The target is nitrogen regulatory protein P-II from Alphaproteobacteria.

Target sequence: MTDTGYRKIEILLDAPLVPRLVDIARQAGITGYTIFPTLGGAGQGGLWSEDLVAGADTKVLFWTVVSLDKAAALQDAVEPLLTAYGMVWVATAADVLRPGRF

Starting nanobody (VHH) sequence: QVQLVESGGGLVQAGGSLRLSCAASGRLDDVYPMGWFRQAQGKEREFVATIEWSSGRTYYTNSVKGRFTISRDDATNTVYLQMNSLKPEDTAIYYCAALDLSPSSKRSGPFGFDYWGQGTQVTVSS

Computed backbone of the complex, before any changes:
Amino acid sequence: MTDTGYRKIEILLDAPLVPRLVDIARQAGITGYTIFPTLGGAGQGGLWSEDLVAGADTKVLFWTVVSLDKAAALQDAVEPLLTAYGMVWVATAADVLRPGRF
Amino acid sequence: QVQLVESGGGLVQAGGSLRLSCAASGRLDDVYPMGWFRQAQGKEREFVATIEWSSGRTYYTNSVKGRFTISRDDATNTVYLQMNSLKPEDTAIYYCAALDLSPSSKRSGPFGFDYWGQGTQVTVSS
Repeated sequence: MTDTGYRKIEILLDAPLVPRLVDIARQAGITGYTIFPTLGGAGQGGLWSEDLVAGADTKVLFWTVVSLDKAAALQDAVEPLLTAYGMVWVATAADVLRPGRF
Repeated sequence: QVQLVESGGGLVQAGGSLRLSCAASGRLDDVYPMGWFRQAQGKEREFVATIEWSSGRTYYTNSVKGRFTISRDDATNTVYLQMNSLKPEDTAIYYCAALDLSPSSKRSGPFGFDYWGQGTQVTVSS
């Protein structure tokens, strides 16, 4: 039995980098995604908060659910950029009710 | 157009320190972030450190954490890399790079960074 499942991919990144991540995702065949704002948090790069004056310092969550092939393509493209862009990648298995939609 | 000029490389004994500088000029309105990469002879270019302009957030590759410090001088548009406790393994050409977020960016450079300096050699002798 071949695994034909789906992955939910969540990428935390700086808001100004979203257009670049979207270009990368599009090249991996990903056309559906959602960008979630964040209130703030802490990580290796330090603290961040939604109340930053410039707004360029806020982080957002890029969220998508995709087939295994698209997830692998996105992972290959994003992995070498993770530290340089300060991104965090999390992928989890997903059960979807409408599998042909992804 | 953005131009990046590195300086500060040289020969240093293991355990010593060097400070690299990268002066940026040109149209800097959409440049974010800036940082340092390095390439040892026979190896692929690798990420060293980046700094974000307004937040000051910094990111480092694991092998340099605690030894290298990236910083920026807003008045001169210069990014620095303070390298302490240098090891022979740090020997490489060090490149300054900048990420262009403008719509006109081709995003075709290594690691997706659009602008690169000429590089400066750092040699750490044992």

All structures and outcomes here are computed predictions, and none has been confirmed by experiment.

The first mutant puts leucine in place of Arg57 in the binder's CDR2 (numbering runs sequentially along each chain). The starting design has no reliable docking position, so the arginine cannot be assigned any partners. With this mutation, the binder is predicted to bind less strongly. Its placement is still uncertain, which leaves no contacts to explain the drop, and the starting design remains the current lead.

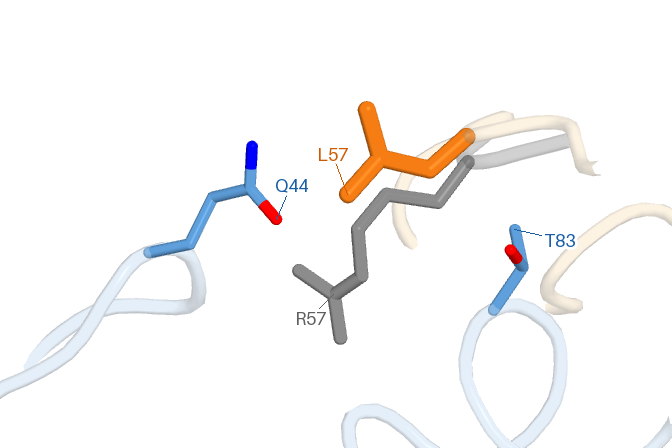
Leucine (orange) in place of Arg57 (gray), with target Gln44 and Thr83 in blue and the old binder overlaid on the new pose. These views use one predicted model apiece and draw its polar contacts as dashes; the text goes by what most predictions agree on, which may be fewer bonds.

Next comes glutamate in place of Leu101 in CDR3, whose contacts are equally unknown. Computationally, this mutant compares unfavorably with the current lead. It does not dock convincingly either, so it is only a guess that a charge is unwelcome here.

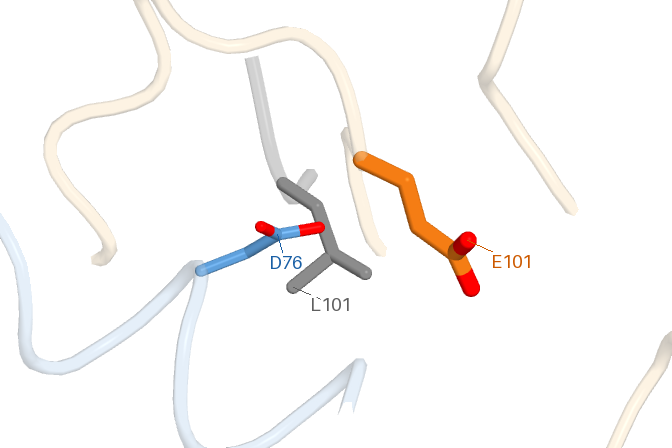
Glutamate in place of Leu101, with target Asp76 and the old binder overlaid on the new pose.

Tryptophan in place of Tyr59 enlarges a CDR2 aromatic that has no defined partners in the starting design. The prediction is that this likely disfavors complex formation. The pose stays unresolved, so the extra bulk and the missing hydroxyl cannot be told apart as causes.

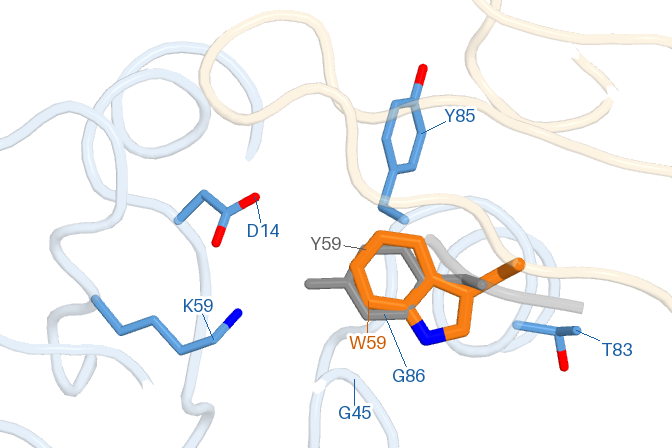
Tryptophan in place of Tyr59, with target residues including Asp14, Lys59 and Tyr85.

Phenylalanine in place of the same Tyr59 keeps the ring and removes only the hydroxyl. Applied to this binder, it yields a looser predicted binder of the target. There is again no dependable pose, but so small a change suggests that the hydroxyl itself is useful.

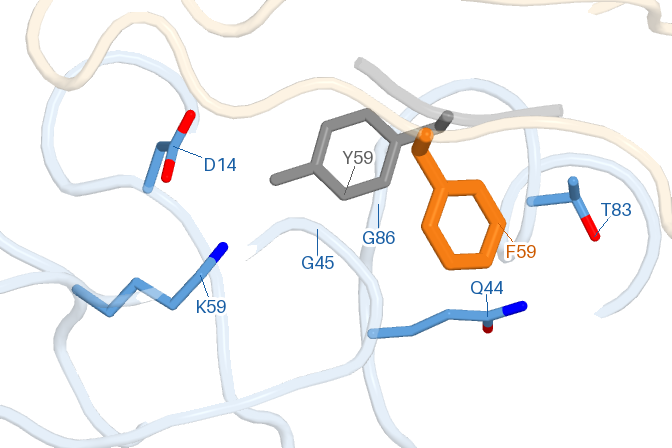
Phenylalanine in place of Tyr59, with target residues including Asp14, Gln44 and Lys59.

Leucine in place of Tyr59 exchanges the whole phenol for a branched aliphatic group. Against the target, this mutant is computed to perform worse than the current lead. It too lacks a trustworthy placement, but hydrophobicity alone seems a poor substitute for tyrosine, which stays.

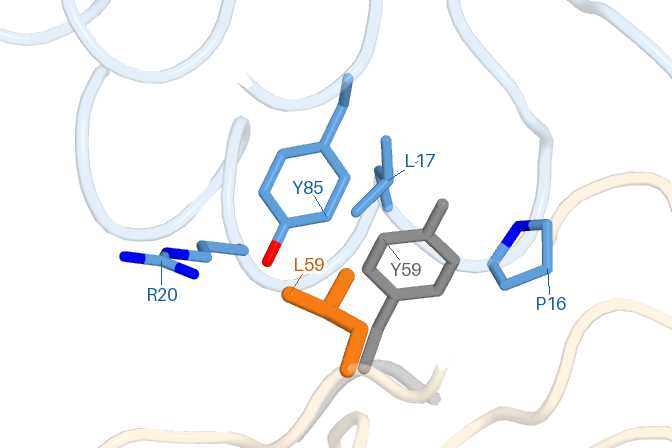
Leucine in place of Tyr59, with target Pro16, Leu17, Arg20 and Tyr85 and the old binder overlaid on the new pose.

Aspartate in place of Glu52 shortens an acidic CDR2 side chain that has no assignable contacts. If the binder is changed this way, it is expected to bind about as strongly as before. Docking remains ambiguous, and the length of the acid appears to matter little. The mutation is not kept.

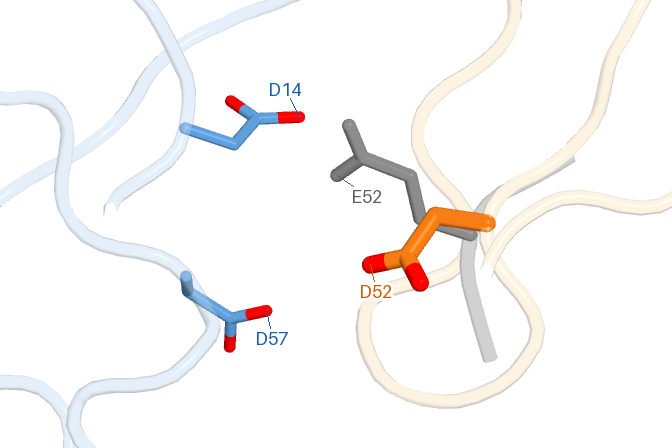
Aspartate in place of Glu52, with target Asp14 and Asp57.

Isoleucine in place of Glu52 removes that charge altogether. Computationally, the binder carrying it compares favorably with the current lead. It now settles into a defined pose, with Ile52 just grazing target Asp14. So light a contact is unlikely to account for the gain. More plausibly, either acid at position 52 is repelled by Asp14, and a nonpolar side chain lifts that penalty. Ile52 is carried forward.

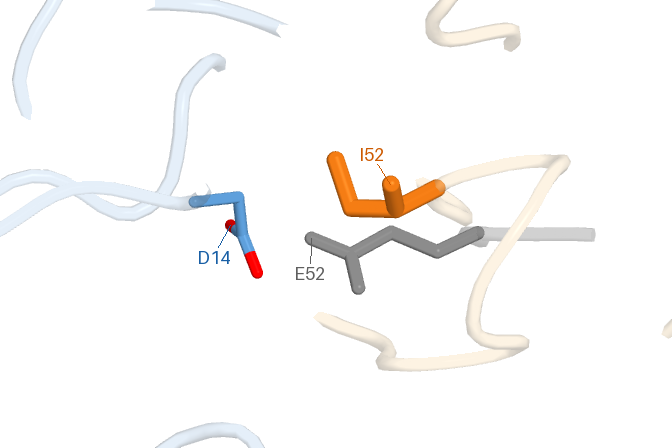
Isoleucine in place of Glu52, with target Asp14.

In CDR1, methionine goes in place of Pro33, which rests against target Leu17. As modelled, this likely favors complex formation. Met33 lies against target Tyr85, and the interface shifts around it. Binder Tyr32 gains a hydrogen bond to the backbone of target Ala56, binder Leu99 meets Leu17, and the backbone of binder Phe111 hydrogen bonds to Tyr85. Meanwhile binder Ser55, Arg57 and Phe113 lose their packing against target Asp57, Lys59 and Ala84, respectively. A long, flexible, nonpolar side chain probably reaches across the target's Leu17 and Tyr85 patch better than proline can. Met33 joins Ile52 in the current lead.

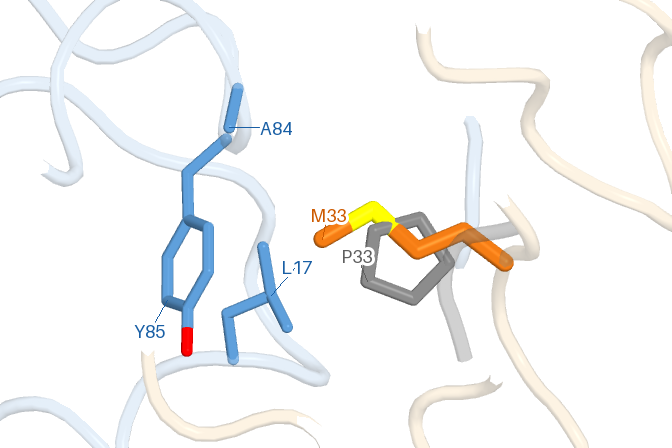
Methionine in place of Pro33, with target Leu17, Ala84 and Tyr85.

Tyrosine in place of Ser105 alters a CDR3 residue that only brushes target Arg20. This yields a binder predicted to be equivalent to the current lead. The tyrosine makes similarly faint contact with target Asp23, apparently finding nowhere to bury its ring, and serine is retained.

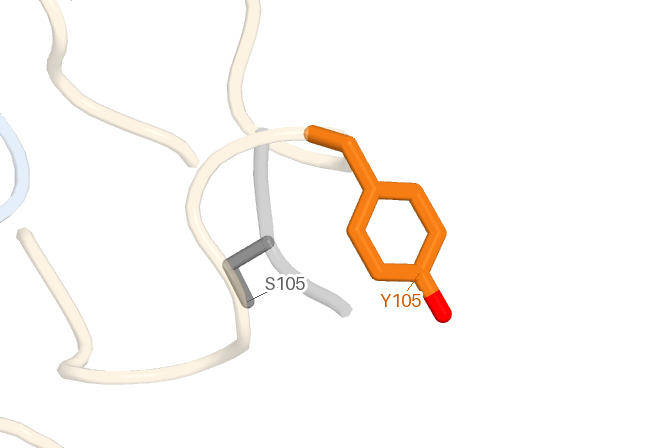
Tyrosine in place of Ser105, with the old binder overlaid on the new pose and no target residue near enough to draw.

Nearby, isoleucine goes in place of Pro103, which has no consistent contact with the target. The mutant performs on par with the current lead in the prediction. Ile103 skims target Arg20, while binder Arg57 loses its salt bridge to target Asp14. These changes may be minor or may cancel out, and the proline stays.

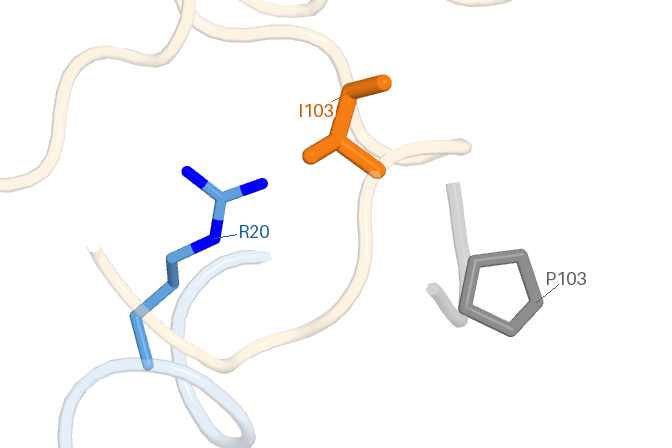
Isoleucine in place of Pro103, with target Arg20 and the old binder overlaid on the new pose.

The next mutant has tryptophan in place of Tyr32 in CDR1. This tyrosine lies against target Asp14, Pro16 and Leu17, and hydrogen bonds to Asp14 and the Ala56 backbone. With the mutation, the binder is expected to bind just about as strongly. Trp32 covers the same residues without either hydrogen bond. That suggests the bonds add little, as is common where water competes for them, although the larger ring could be compensating. The current lead is unchanged.

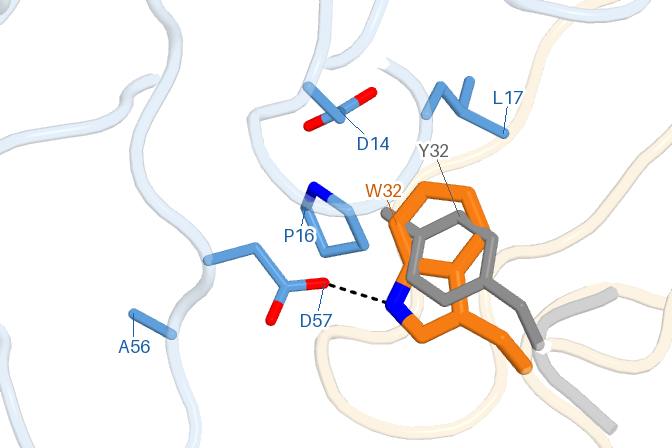
Tryptophan in place of Tyr32, with target residues including Asp14, Pro16, Leu17 and Ala56.

Leucine in place of Ser55 changes a CDR2 residue in marginal contact with target Asp57. Computationally, this mutant binds comparably to the current lead. Leu55 settles against target Ala56 and Asp57, but binder Tyr32 loses its hydrogen bond to the Ala56 backbone. Laying a greasy side chain on a partly charged loop probably earns little, and the mutation is dropped.

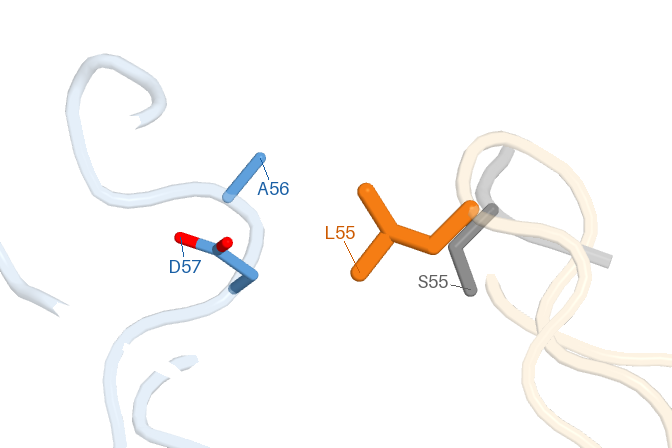
Leucine in place of Ser55, with target Ala56 and Asp57.

Arginine in place of Lys106 preserves the positive charge at a CDR3 position with no lasting target contact. By prediction, it likely leaves complex formation unaffected. The arginine finds no steady partner either, presumably because this part of the loop sits outside the interface. Lysine stays.

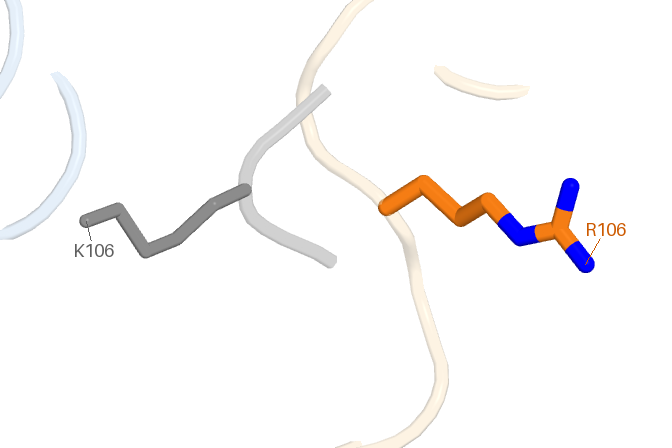
Arginine in place of Lys106, with the old binder overlaid on the new pose and no target residue within drawing range.

Isoleucine in place of Leu101 moves the branch point of a CDR3 side chain that leans on target Pro16. Applied to this binder, it yields a tighter predicted binder. Ile101 still meets Pro16, and binder Arg107 now packs against target Pro19. Branching next to the backbone may steady the loop along this target helix while preserving a nonpolar surface, which the earlier glutamate would not offer. Ile101 is added to the current lead.

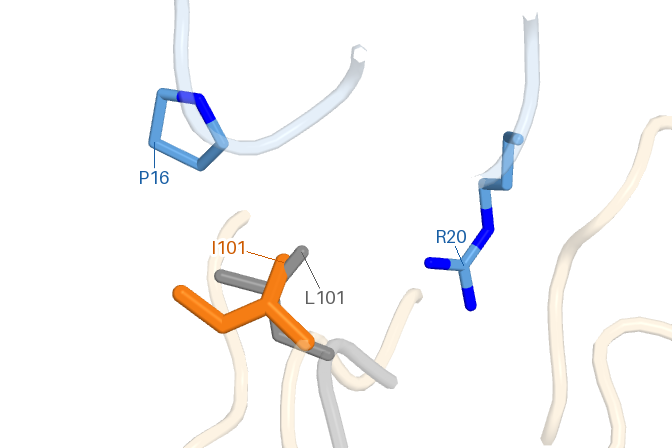
Isoleucine in place of Leu101, with target Pro16 and Arg20.

Also in CDR3, phenylalanine goes in place of Leu99, which nestles among target Leu17, Arg20 and Tyr85. Against the target, this mutant is modelled to perform worse than the current lead. Phe99 keeps the same neighbors and binder Tyr32 picks up packing with target Ala56, but binder Tyr59 comes away from Tyr85. The larger, rigid ring may push the surrounding interface out of its best fit. Leucine is retained.

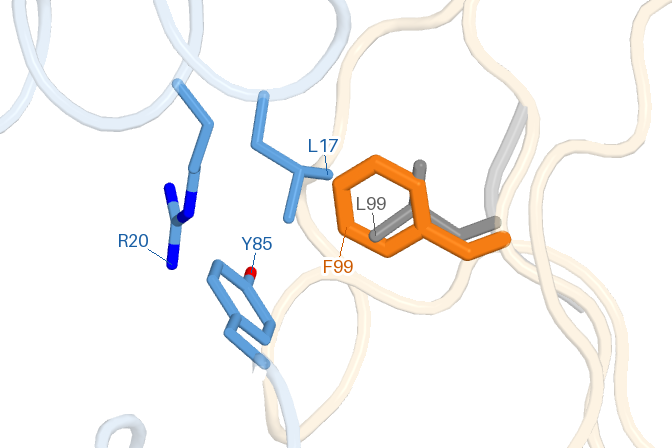
Phenylalanine in place of Leu99, with target Leu17, Arg20 and Tyr85.

Valine in place of Tyr32 removes the ring that covers target Asp14, Pro16 and Leu17, along with its hydrogen bond to Asp14. If the binder carries this mutation, it is predicted to bind more strongly. Val32 touches only Pro16, but binder Ile52 now packs against Asp14 and Leu17, and binder Ser55 against target Asp57. In CDR3, Leu99 lets go of Leu17, Ile101 leaves Pro16, and Ser105 loses a hydrogen bond to target Arg20. Since tyrosine and tryptophan behave alike here, a reasonable reading is that both large rings hold CDR2 off the target, whereas valine lets it close in. Val32 is carried forward.

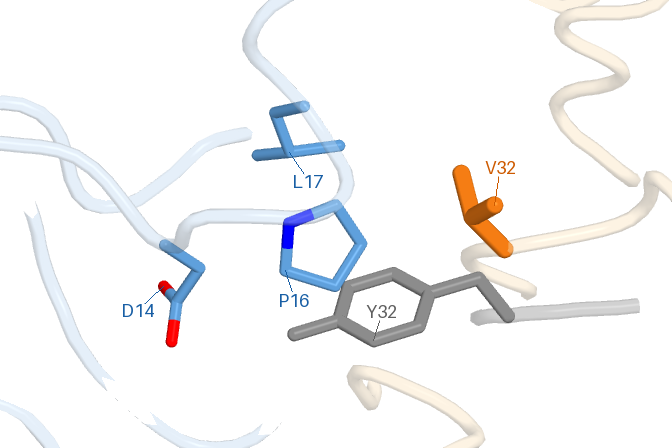
Valine in place of Tyr32, with target Asp14, Pro16 and Leu17.

Glutamine in place of Met33 puts a polar side chain of similar length where methionine now spans target Leu17 and Tyr85. Computationally, the mutant binds far less favorably than the current lead. It no longer adopts any reliable pose. Proline and methionine, both nonpolar, each support docking, so the likely problem is the cost of stripping water from an amide to bury it on a hydrophobic patch. Methionine stays.

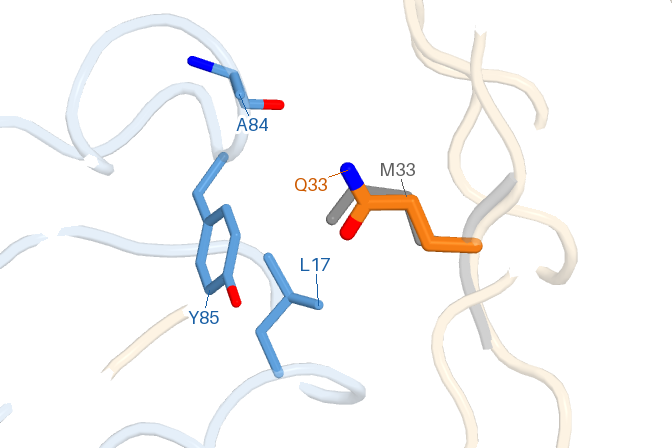
Glutamine in place of Met33, with target Leu17, Ala84 and Tyr85 and the mutant overlaid on the earlier design's pose.

Arginine in place of Tyr59 revisits that CDR2 position in a docked binder. The tyrosine hydrogen bonds to target Asp14 and Lys59 and lies against target Asp14, Gln44, Tyr85 and Gly86. As modelled, the mutation likely disfavors complex formation. Arg59 forms a salt bridge with Asp14, but it also brings its positive charge near Lys59 and keeps only the packing with Gly86. The backbone of binder Phe111 loses its hydrogen bond to Tyr85 as well. A neutral hydroxyl can both donate to an acid and accept from a lysine, which may be why tyrosine outdoes arginine here, and tryptophan, phenylalanine and leucine earlier. The mutation is not kept.

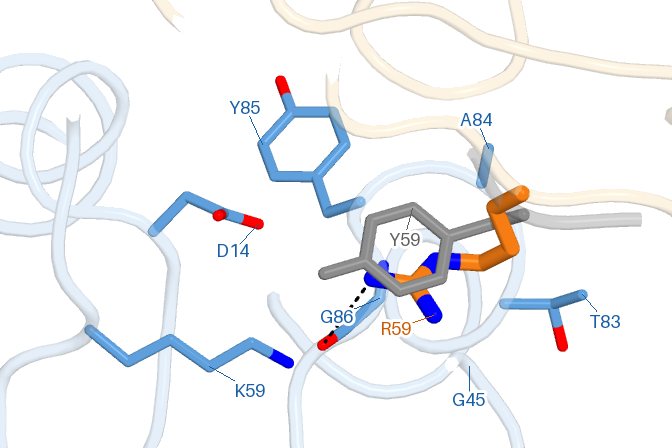
Arginine in place of Tyr59, with target residues including Asp14, Lys59, Tyr85 and Gly86.

The best design overall carries valine in place of Tyr32, methionine in place of Pro33, isoleucine in place of Glu52 and isoleucine in place of Leu101. It is predicted to bind far better than the starting nanobody, with a confidently modelled interface.

Its sequence: QVQLVESGGGLVQAGGSLRLSCAASGRLDDVVMMGWFRQAQGKEREFVATIIWSSGRTYYTNSVKGRFTISRDDATNTVYLQMNSLKPEDTAIYYCAALDISPSSKRSGPFGFDYWGQGTQVTVSS

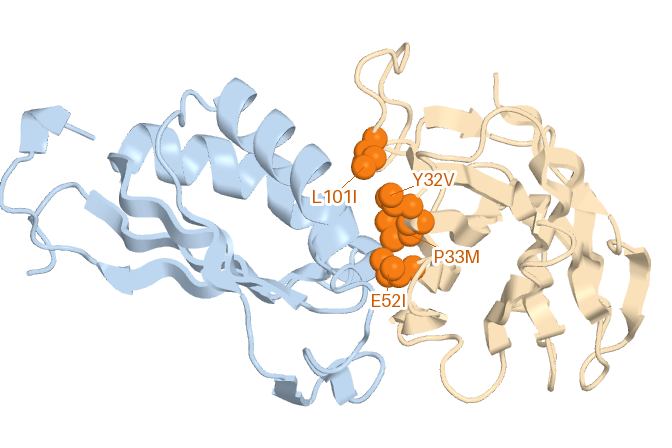
The whole final complex, with the target in pale blue, the binder in pale orange and the side chains that differ from the start as orange spheres.

For this target, the predictions favor medium-sized nonpolar side chains over the helical surface formed by its Pro16, Leu17, Pro19 and Tyr85. From the binder, Met33 spans Leu17 and Tyr85, Leu99 meets Tyr85 and target Arg20, and Ile101 rests on Pro19. A compact Val32 covers Pro16 and seems to leave room for an uncharged Ile52 against Leu17 and target Asp14. The binder's framework also takes part, with Phe47 against target Thr83 and Ala84, and Thr50 hydrogen bonding to the Ala84 backbone.

Around that patch, the predictions favor well-matched polar groups. Binder position 59 does best as a tyrosine bridging target Asp14 and Lys59, and binder Arg57 adds a salt bridge to Asp14. Target Arg20 is held by a salt bridge from binder Asp114 and by the backbones of binder Asp100 and Gly112, although neither these nor the framework contacts are tested by mutation.

The choices they argue against are an acid at binder position 52 or 101, a polar amide at 33, large rings at 32 or 99, leucine at 57, and giving up the tyrosine at 59, even for a salt bridge. The larger side chains tried at 55, 103, 105 and 106 bring no predicted benefit.